The target is elongation factor 1-beta from Methanococcus maripaludis.

Target sequence: MATVIAKVKVMPTSPEVDKESLKATLKELVENNDAKCRGVSDEPLAFGLYTVFVMVEMEEKEGGMDPIEEAMNALENVESAEVVELSLV

Starting binder sequence: SNNDLSDADVRALKSQYRAVVDWAGTAVRRLRRRYGDRVSEADLRRAEDILARIQAQFRIVEAAPEPTRAQVVALRDLVLELIALIKRLKQ

Predicted complex (target, then binder):
Amino acid sequence: MATVIAKVKVMPTSPEVDKESLKATLKELVENNDAKCRGVSDEPLAFGLYTVFVMVEMEEKEGGMDPIEEAMNALENVESAEVVELSLV
Amino acid sequence: SNNDLSDADVRALKSQYRAVVDWAGTAVRRLRRRYGDRVSEADLRRAEDILARIQAQFRIVEAAPEPTRAQVVALRDLVLELIALIKRLKQ
Repeated sequence: MATVIAKVKVMPTSPEVDKESLKATLKELVENNDAKCRGVSDEPLAFGLYTVFVMVEMEEKEGGMDPIEEAMNALENVESAEVVELSLV
Repeated sequence: SNNDLSDADVRALKSQYRAVVDWAGTAVRRLRRRYGDRVSEADLRRAEDILARIQAQFRIVEAAPEPTRAQVVALRDLVLELIALIKRLKQ
């Protein structure tokens, strides 16, 4: 059974979303969905917007990252969440 | 003094602007999809009109070999206008 490592690109709904609060929410979400959060980072974008990257580790299973990606997209302060890198370890 | 941006620096800035423009498109589509029954058609059309202006201004910025401050400020102001409108409409 292989371990999946995924990098999720998350965009907030506005520059006013508190970056540290969003990062904490995303970490908790991952860990409540049968996965391990390997790290959460952020990068500035233009005009006060920022991007958050979440590194997710999970066992390979049916549905893969879909439940986590769906849950992230449902968060009030998330405009989009998209897996941008996926690898087997 | 070294006040000139390299070609790579200009490309990196344009890539950041493109990401914001993509974000704006997603935000307006989500506004219509998730708030369309609570927001008037006139307000939805206003958000879409601002998005079209963002996209047009980005084309100007993208086409410029080195975008001017005024061109970038115009793009920023439109993005901030959209953010403010969407926030108000979601209340």

All structures and effects on binding described here are computational predictions, and none has been measured.

## Mutant 1

The substitution V to R at position 20 gives a far poorer predicted binder than the starting design. In the binder's first helix, V20 rests against target A46, F47 and L49, whereas the mutant cannot be placed reliably on the target. A long, charged side chain probably fits badly in this nonpolar patch. The starting design remains the current lead.

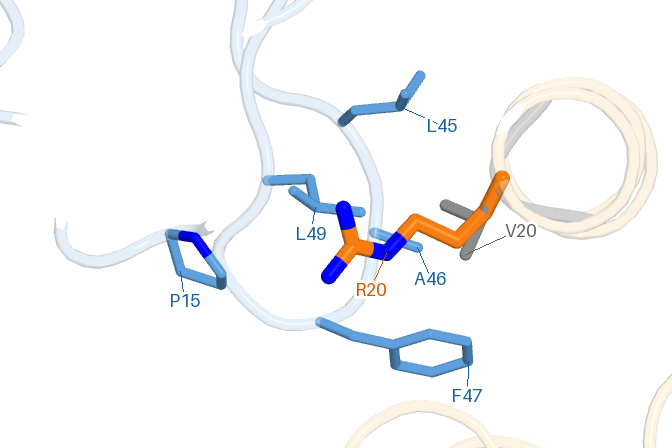
V to R at position 20, overlaid on the earlier pose, with the old side chain gray, the new one orange and target P15, L45, A46, F47 and L49 blue. Here and below, any dashes link polar atoms that lie close in one sampled model; the text counts only contacts that most of the models share.

## Mutant 2

With R to M at position 34, computed binding is essentially unchanged. Binder R34, in helix 1, only grazes target N73, and methionine makes no persistent contact. The position appears to contribute little at this stage, and the current lead keeps R34.

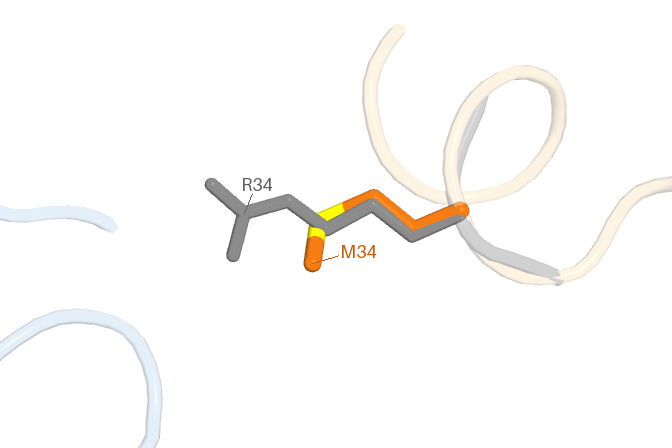
R to M at position 34, with the old binder overlaid on the new pose and no target residue near enough to draw.

## Mutant 3

Changing V to M at position 20 sends computed binding sharply down. Methionine retains target A46 and F47 but loses L49. Elsewhere, binder A19 parts from target L45, and binder W23 from target T13. Since methionine is nonpolar, greasiness alone is evidently insufficient: like arginine, it may be too long for a space that compact valine fills well. V20 stays.

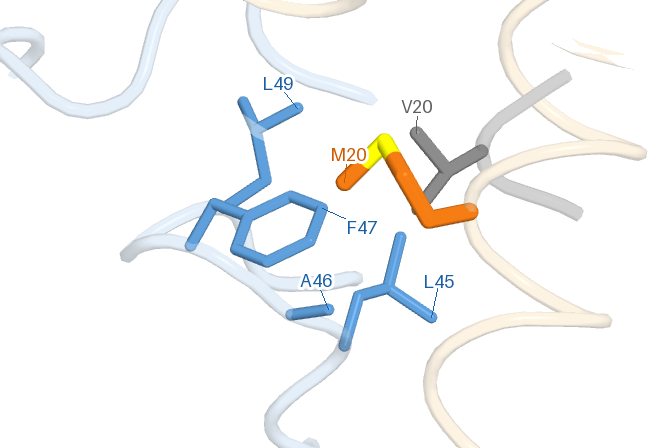
V to M at position 20, with target L45, A46, F47 and L49.

## Mutant 4

The mutant with Y to H at position 17 ranks about level with the current lead. Binder Y17, in helix 1, lies against target A46 and F47, and histidine holds only F47. A smaller aromatic ring may be enough so long as it still meets the phenylalanine. The substitution is not carried forward.

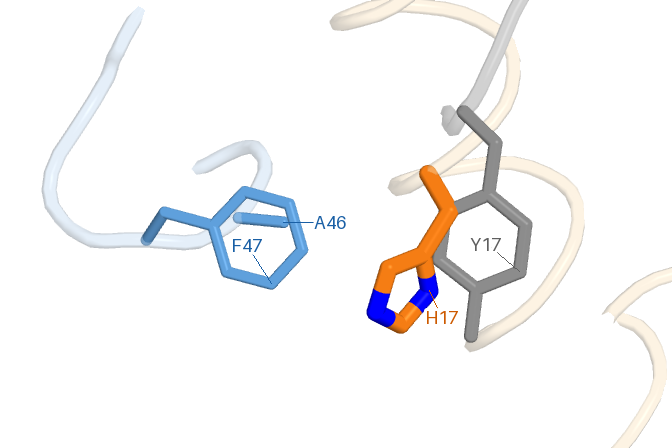
Y to H at position 17, with target A46 and F47.

## Mutant 5

The calculation is indifferent to A to R at position 84. This position in the binder's third helix has no lasting contact with the target as either alanine or arginine, which probably explains why added bulk and charge matter so little. The current lead retains A84.

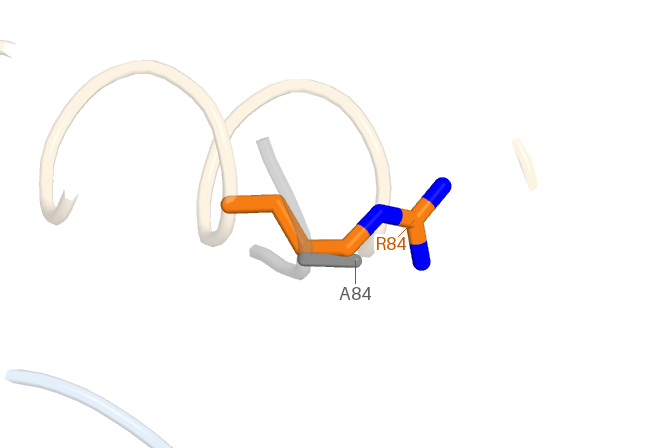
A to R at position 84, with no target residue within drawing range.

## Mutant 6

After W to K at position 23, the binder is much less likely to bind, by the model. Binder W23, in helix 1, spreads across target M11, T13, L49 and E79 and hydrogen bonds to the backbone of P12. With lysine, no dependable arrangement of the complex emerges. A narrow, charged chain presumably cannot replace a broad ring that combines surface coverage with a fixed hydrogen bond donor. W23 is kept.

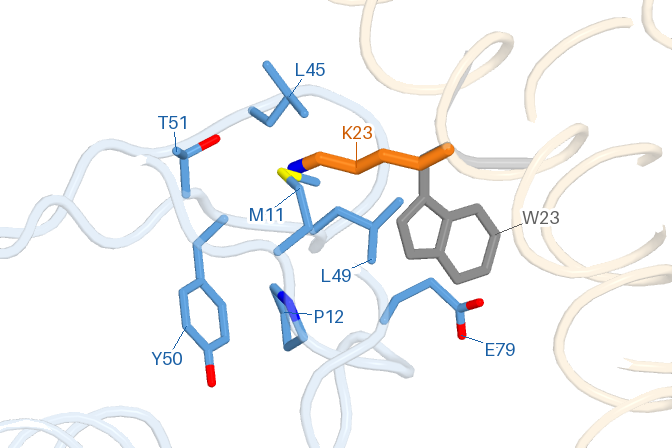
W to K at position 23, overlaid on the earlier pose, with target residues including M11, P12, L49 and E79.

## Mutant 7

Substituting V to I at position 72 leaves predicted binding much as it was. Binder V72, in helix 3, sits against target F47, while the slightly larger isoleucine only brushes it. The looser contact has no evident cost, suggesting that this part of the surface around F47 is forgiving. V72 remains in the current lead.

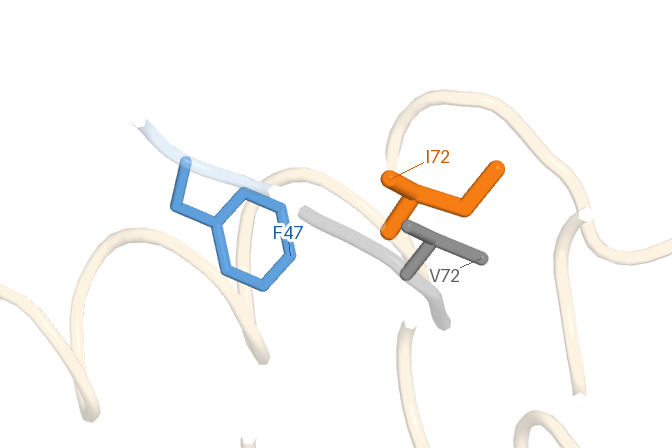
V to I at position 72, with target F47.

## Mutant 8

The substitution Q to S at position 16 yields a better predicted binder. Binder Q16, in helix 1, makes only glancing contact with target L45 and A46, whereas serine hydrogen bonds to the backbone of A46. A short polar side chain may sit more comfortably against this strand than glutamine does, with the hydrogen bond one possible benefit. This mutant becomes the current lead.

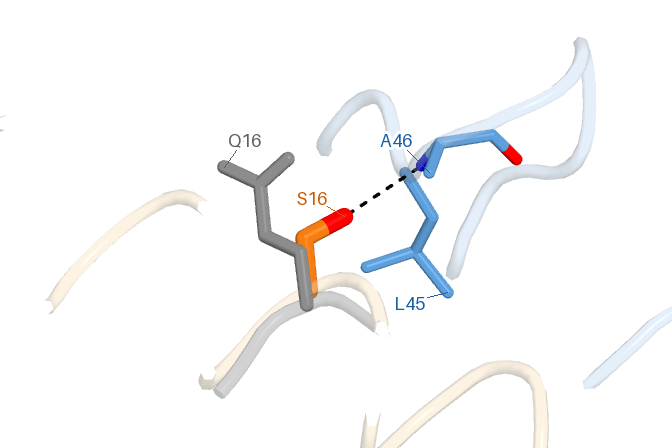
Q to S at position 16, with target L45 and A46.

## Mutant 9

The calculation strongly disfavors I to K at position 83. Binder I83, in helix 3, leans on target P15. Lysine keeps that contact and also reaches L49, but binder R30 loses its hydrogen bond to the backbone of target V78. The likely difficulty is a positive charge among nonpolar side chains, so touching more of the target need not help. The current lead keeps I83.

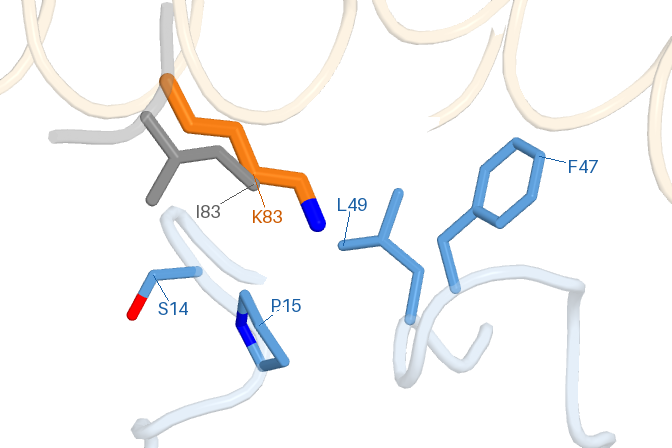
I to K at position 83, with target S14, P15, F47 and L49.

## Mutant 10

Computed binding goes up with A to E at position 19. Binder A19, in helix 1, contacts target L45, and glutamate preserves this while forming a salt bridge with target K9. Binder R30 also trades its hydrogen bond to the target's V78 backbone for one to N73. The gain plausibly comes from a side chain that can lie along the leucine and offer a polar tip to the lysine. E19 joins S16 in the current lead.

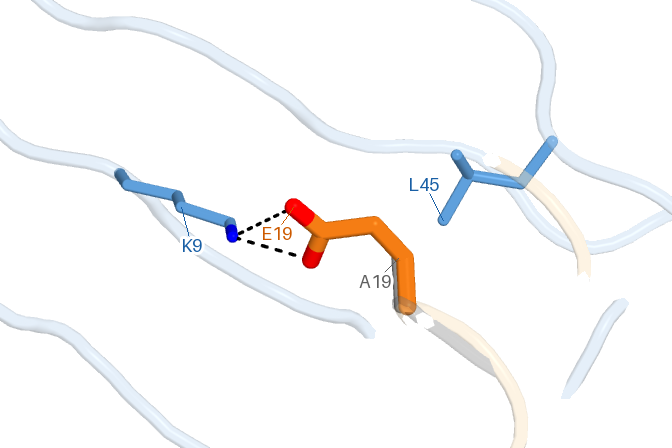
A to E at position 19, with target K9 and L45.

## Mutant 11

With E to Q at position 19, the mutant is about as likely to bind as the current lead, by the model. Glutamine stays against target L45 and replaces the salt bridge to target K9 with a hydrogen bond. This suggests that a polar partner of the right reach matters more to K9 than a full negative charge. E19 is retained.

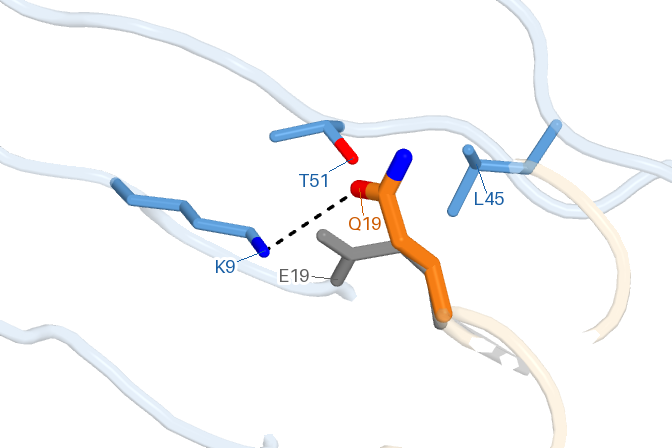
E to Q at position 19, with target K9, L45 and T51.

## Mutant 12

Changing S to D at position 16 makes no appreciable difference to computed binding. Aspartate gives up the hydrogen bond to the target's A46 backbone and settles against L45. Binder V20 also gains contact with target L45, while binder R30 loses its bond to target N73. Either the new contacts offset the losses, or a short side chain at position 16 matters more than its particular bond. S16 stays.

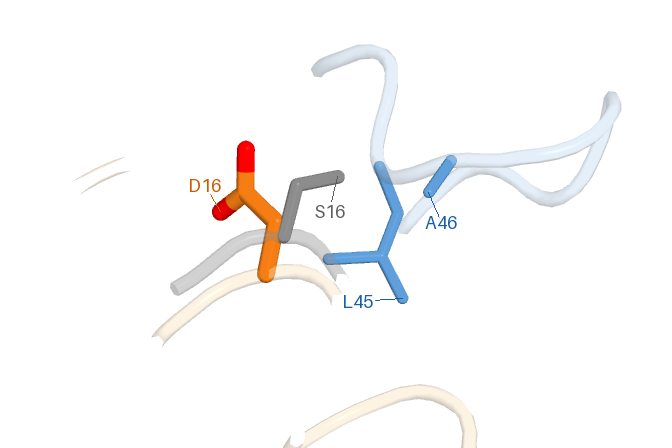
S to D at position 16, with target L45 and A46.

## Mutant 13

The mutant carrying E to Y at position 19 ranks far lower than the current lead. Tyrosine still meets target L45 but does not engage K9. Losing that partner may be only part of the explanation, since alanine also lacked it. The bulky, rigid ring may also fit poorly where flexible glutamate and glutamine are accepted. The current lead keeps E19.

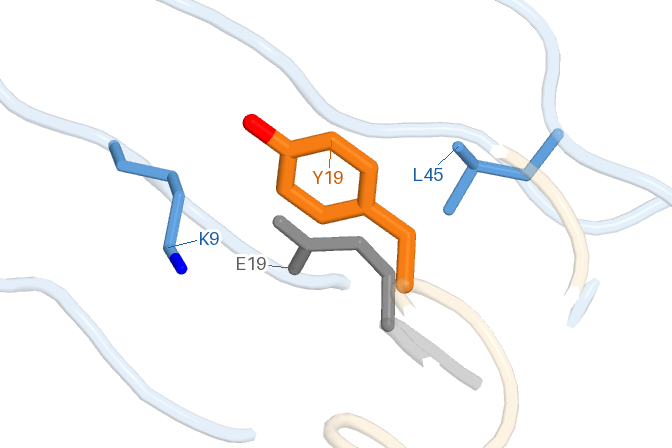
E to Y at position 19, with target K9 and L45.

## Mutant 14

Predicted binding falls steeply with Y to D at position 17. Where tyrosine rests on target A46 and F47, aspartate scarcely reaches either. Given that histidine was tolerated, the probable cause is the loss of a ring against F47, perhaps compounded by a negative charge beside a nonpolar surface. Y17 is retained.

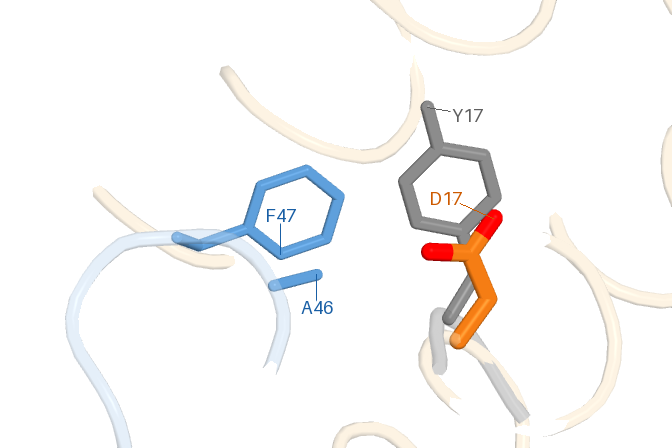
Y to D at position 17, with target A46 and F47.

## Mutant 15

The substitution I to K at position 86 is favored by the calculation. Binder I86, in helix 3, has no consistent contact with the target. Lysine hydrogen bonds to the backbone of target T13 and forms a salt bridge with target E79. Binder R34 also gains hydrogen bonds to the backbone of target E76 and V78. Unlike at position 83, lysine here finds polar partners for its charge, which probably accounts for the improvement. K86 enters the current lead.

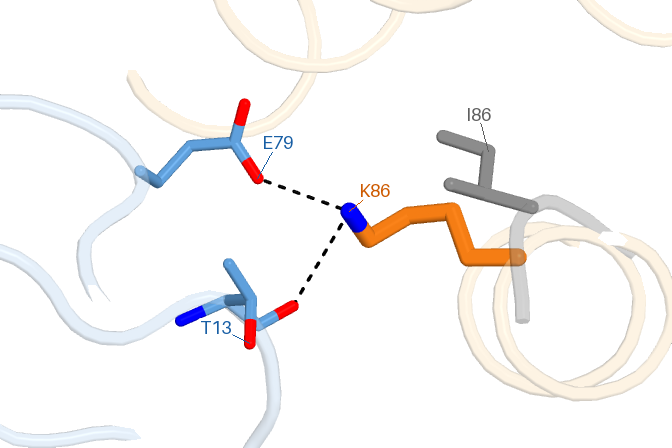
I to K at position 86, with target T13 and E79.

## Mutant 16

For R to K at position 30, computed binding holds roughly steady. Binder R30, in helix 1, hydrogen bonds to target N73 and the backbone of E79. Lysine bonds to the backbone of target V78 and E79 and forms a salt bridge with E79, while binder R34 loses its bonds to the backbone of target E76 and V78. This polar region seems to accept alternative networks from basic side chains. The current lead keeps R30.

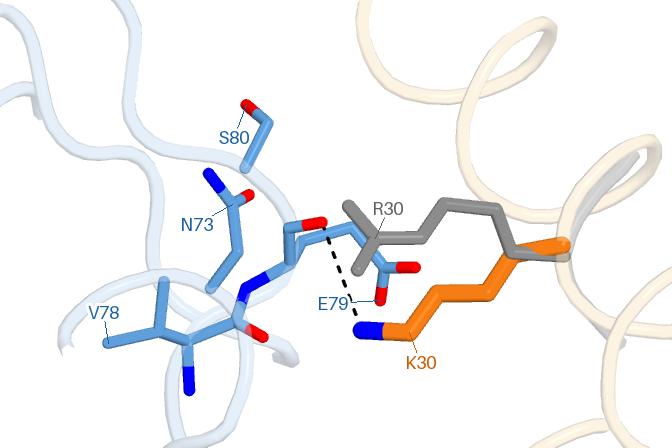
R to K at position 30, with target N73, V78, E79 and S80.

## Mutant 17

The substitution V to F at position 79 gives neither a better nor a poorer predicted binder. Binder V79, in helix 3, contacts target F47, and phenylalanine extends this to P15 and L49. Binder I83 picks up target S14, but binder V20 loses target L49. The larger ring may be redistributing nonpolar contact more than adding to it. It is not carried forward.

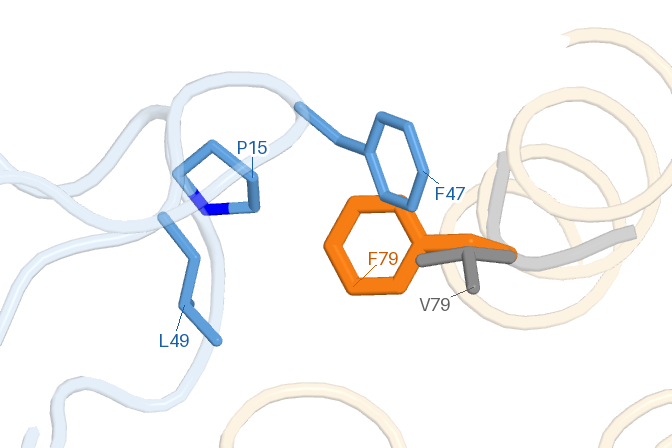
V to F at position 79, with target P15, F47 and L49.

## Final design

The best design overall is mutant 15, a far better predicted binder than the starting design. It carries Q to S at position 16, A to E at position 19 and I to K at position 86.

Final binder sequence: SNNDLSDADVRALKSSYREVVDWAGTAVRRLRRRYGDRVSEADLRRAEDILARIQAQFRIVEAAPEPTRAQVVALRDLVLELIALKKRLKQ

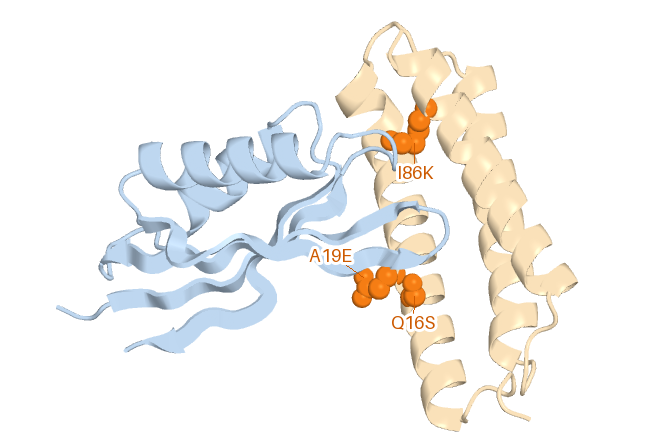
The whole final complex, with the target pale blue, the binder pale orange and the side chains that differ from the start as orange spheres.

The predictions favor a closely fitted nonpolar center, formed by binder helices 1 and 3 in a confidently modelled interface. Position 20 suits compact valine against target A46, F47 and L49. Position 23 suits tryptophan, which spans target M11, T13, L49 and E79 and bonds to the P12 backbone. Position 17 calls for a ring, tyrosine or histidine, against target F47, which binder V72, L75, R76 and V79 also surround. Somewhat larger nonpolar side chains are tolerated at positions 72 and 79 without predicted gain, and position 83 suits nonpolar isoleucine against target P15.

Around this center, the calculation favors polar side chains with partners in reach: short serine or aspartate at position 16 beside target L45 and A46, glutamate or glutamine at position 19 for target K9, and lysine at position 86 for target E79 and the T13 backbone. Arginine or lysine serves at position 30 near target E79. Binder R34, K87 and K90 also make polar contacts in the final model, with the target's backbone from N73 to V78, with E16 and with N77 respectively, though their contributions in this design are untested.

The predictions argue against long side chains at position 20, a bulky ring at position 19, and charged replacements for the nonpolar or aromatic residues at positions 17, 20, 23 and 83.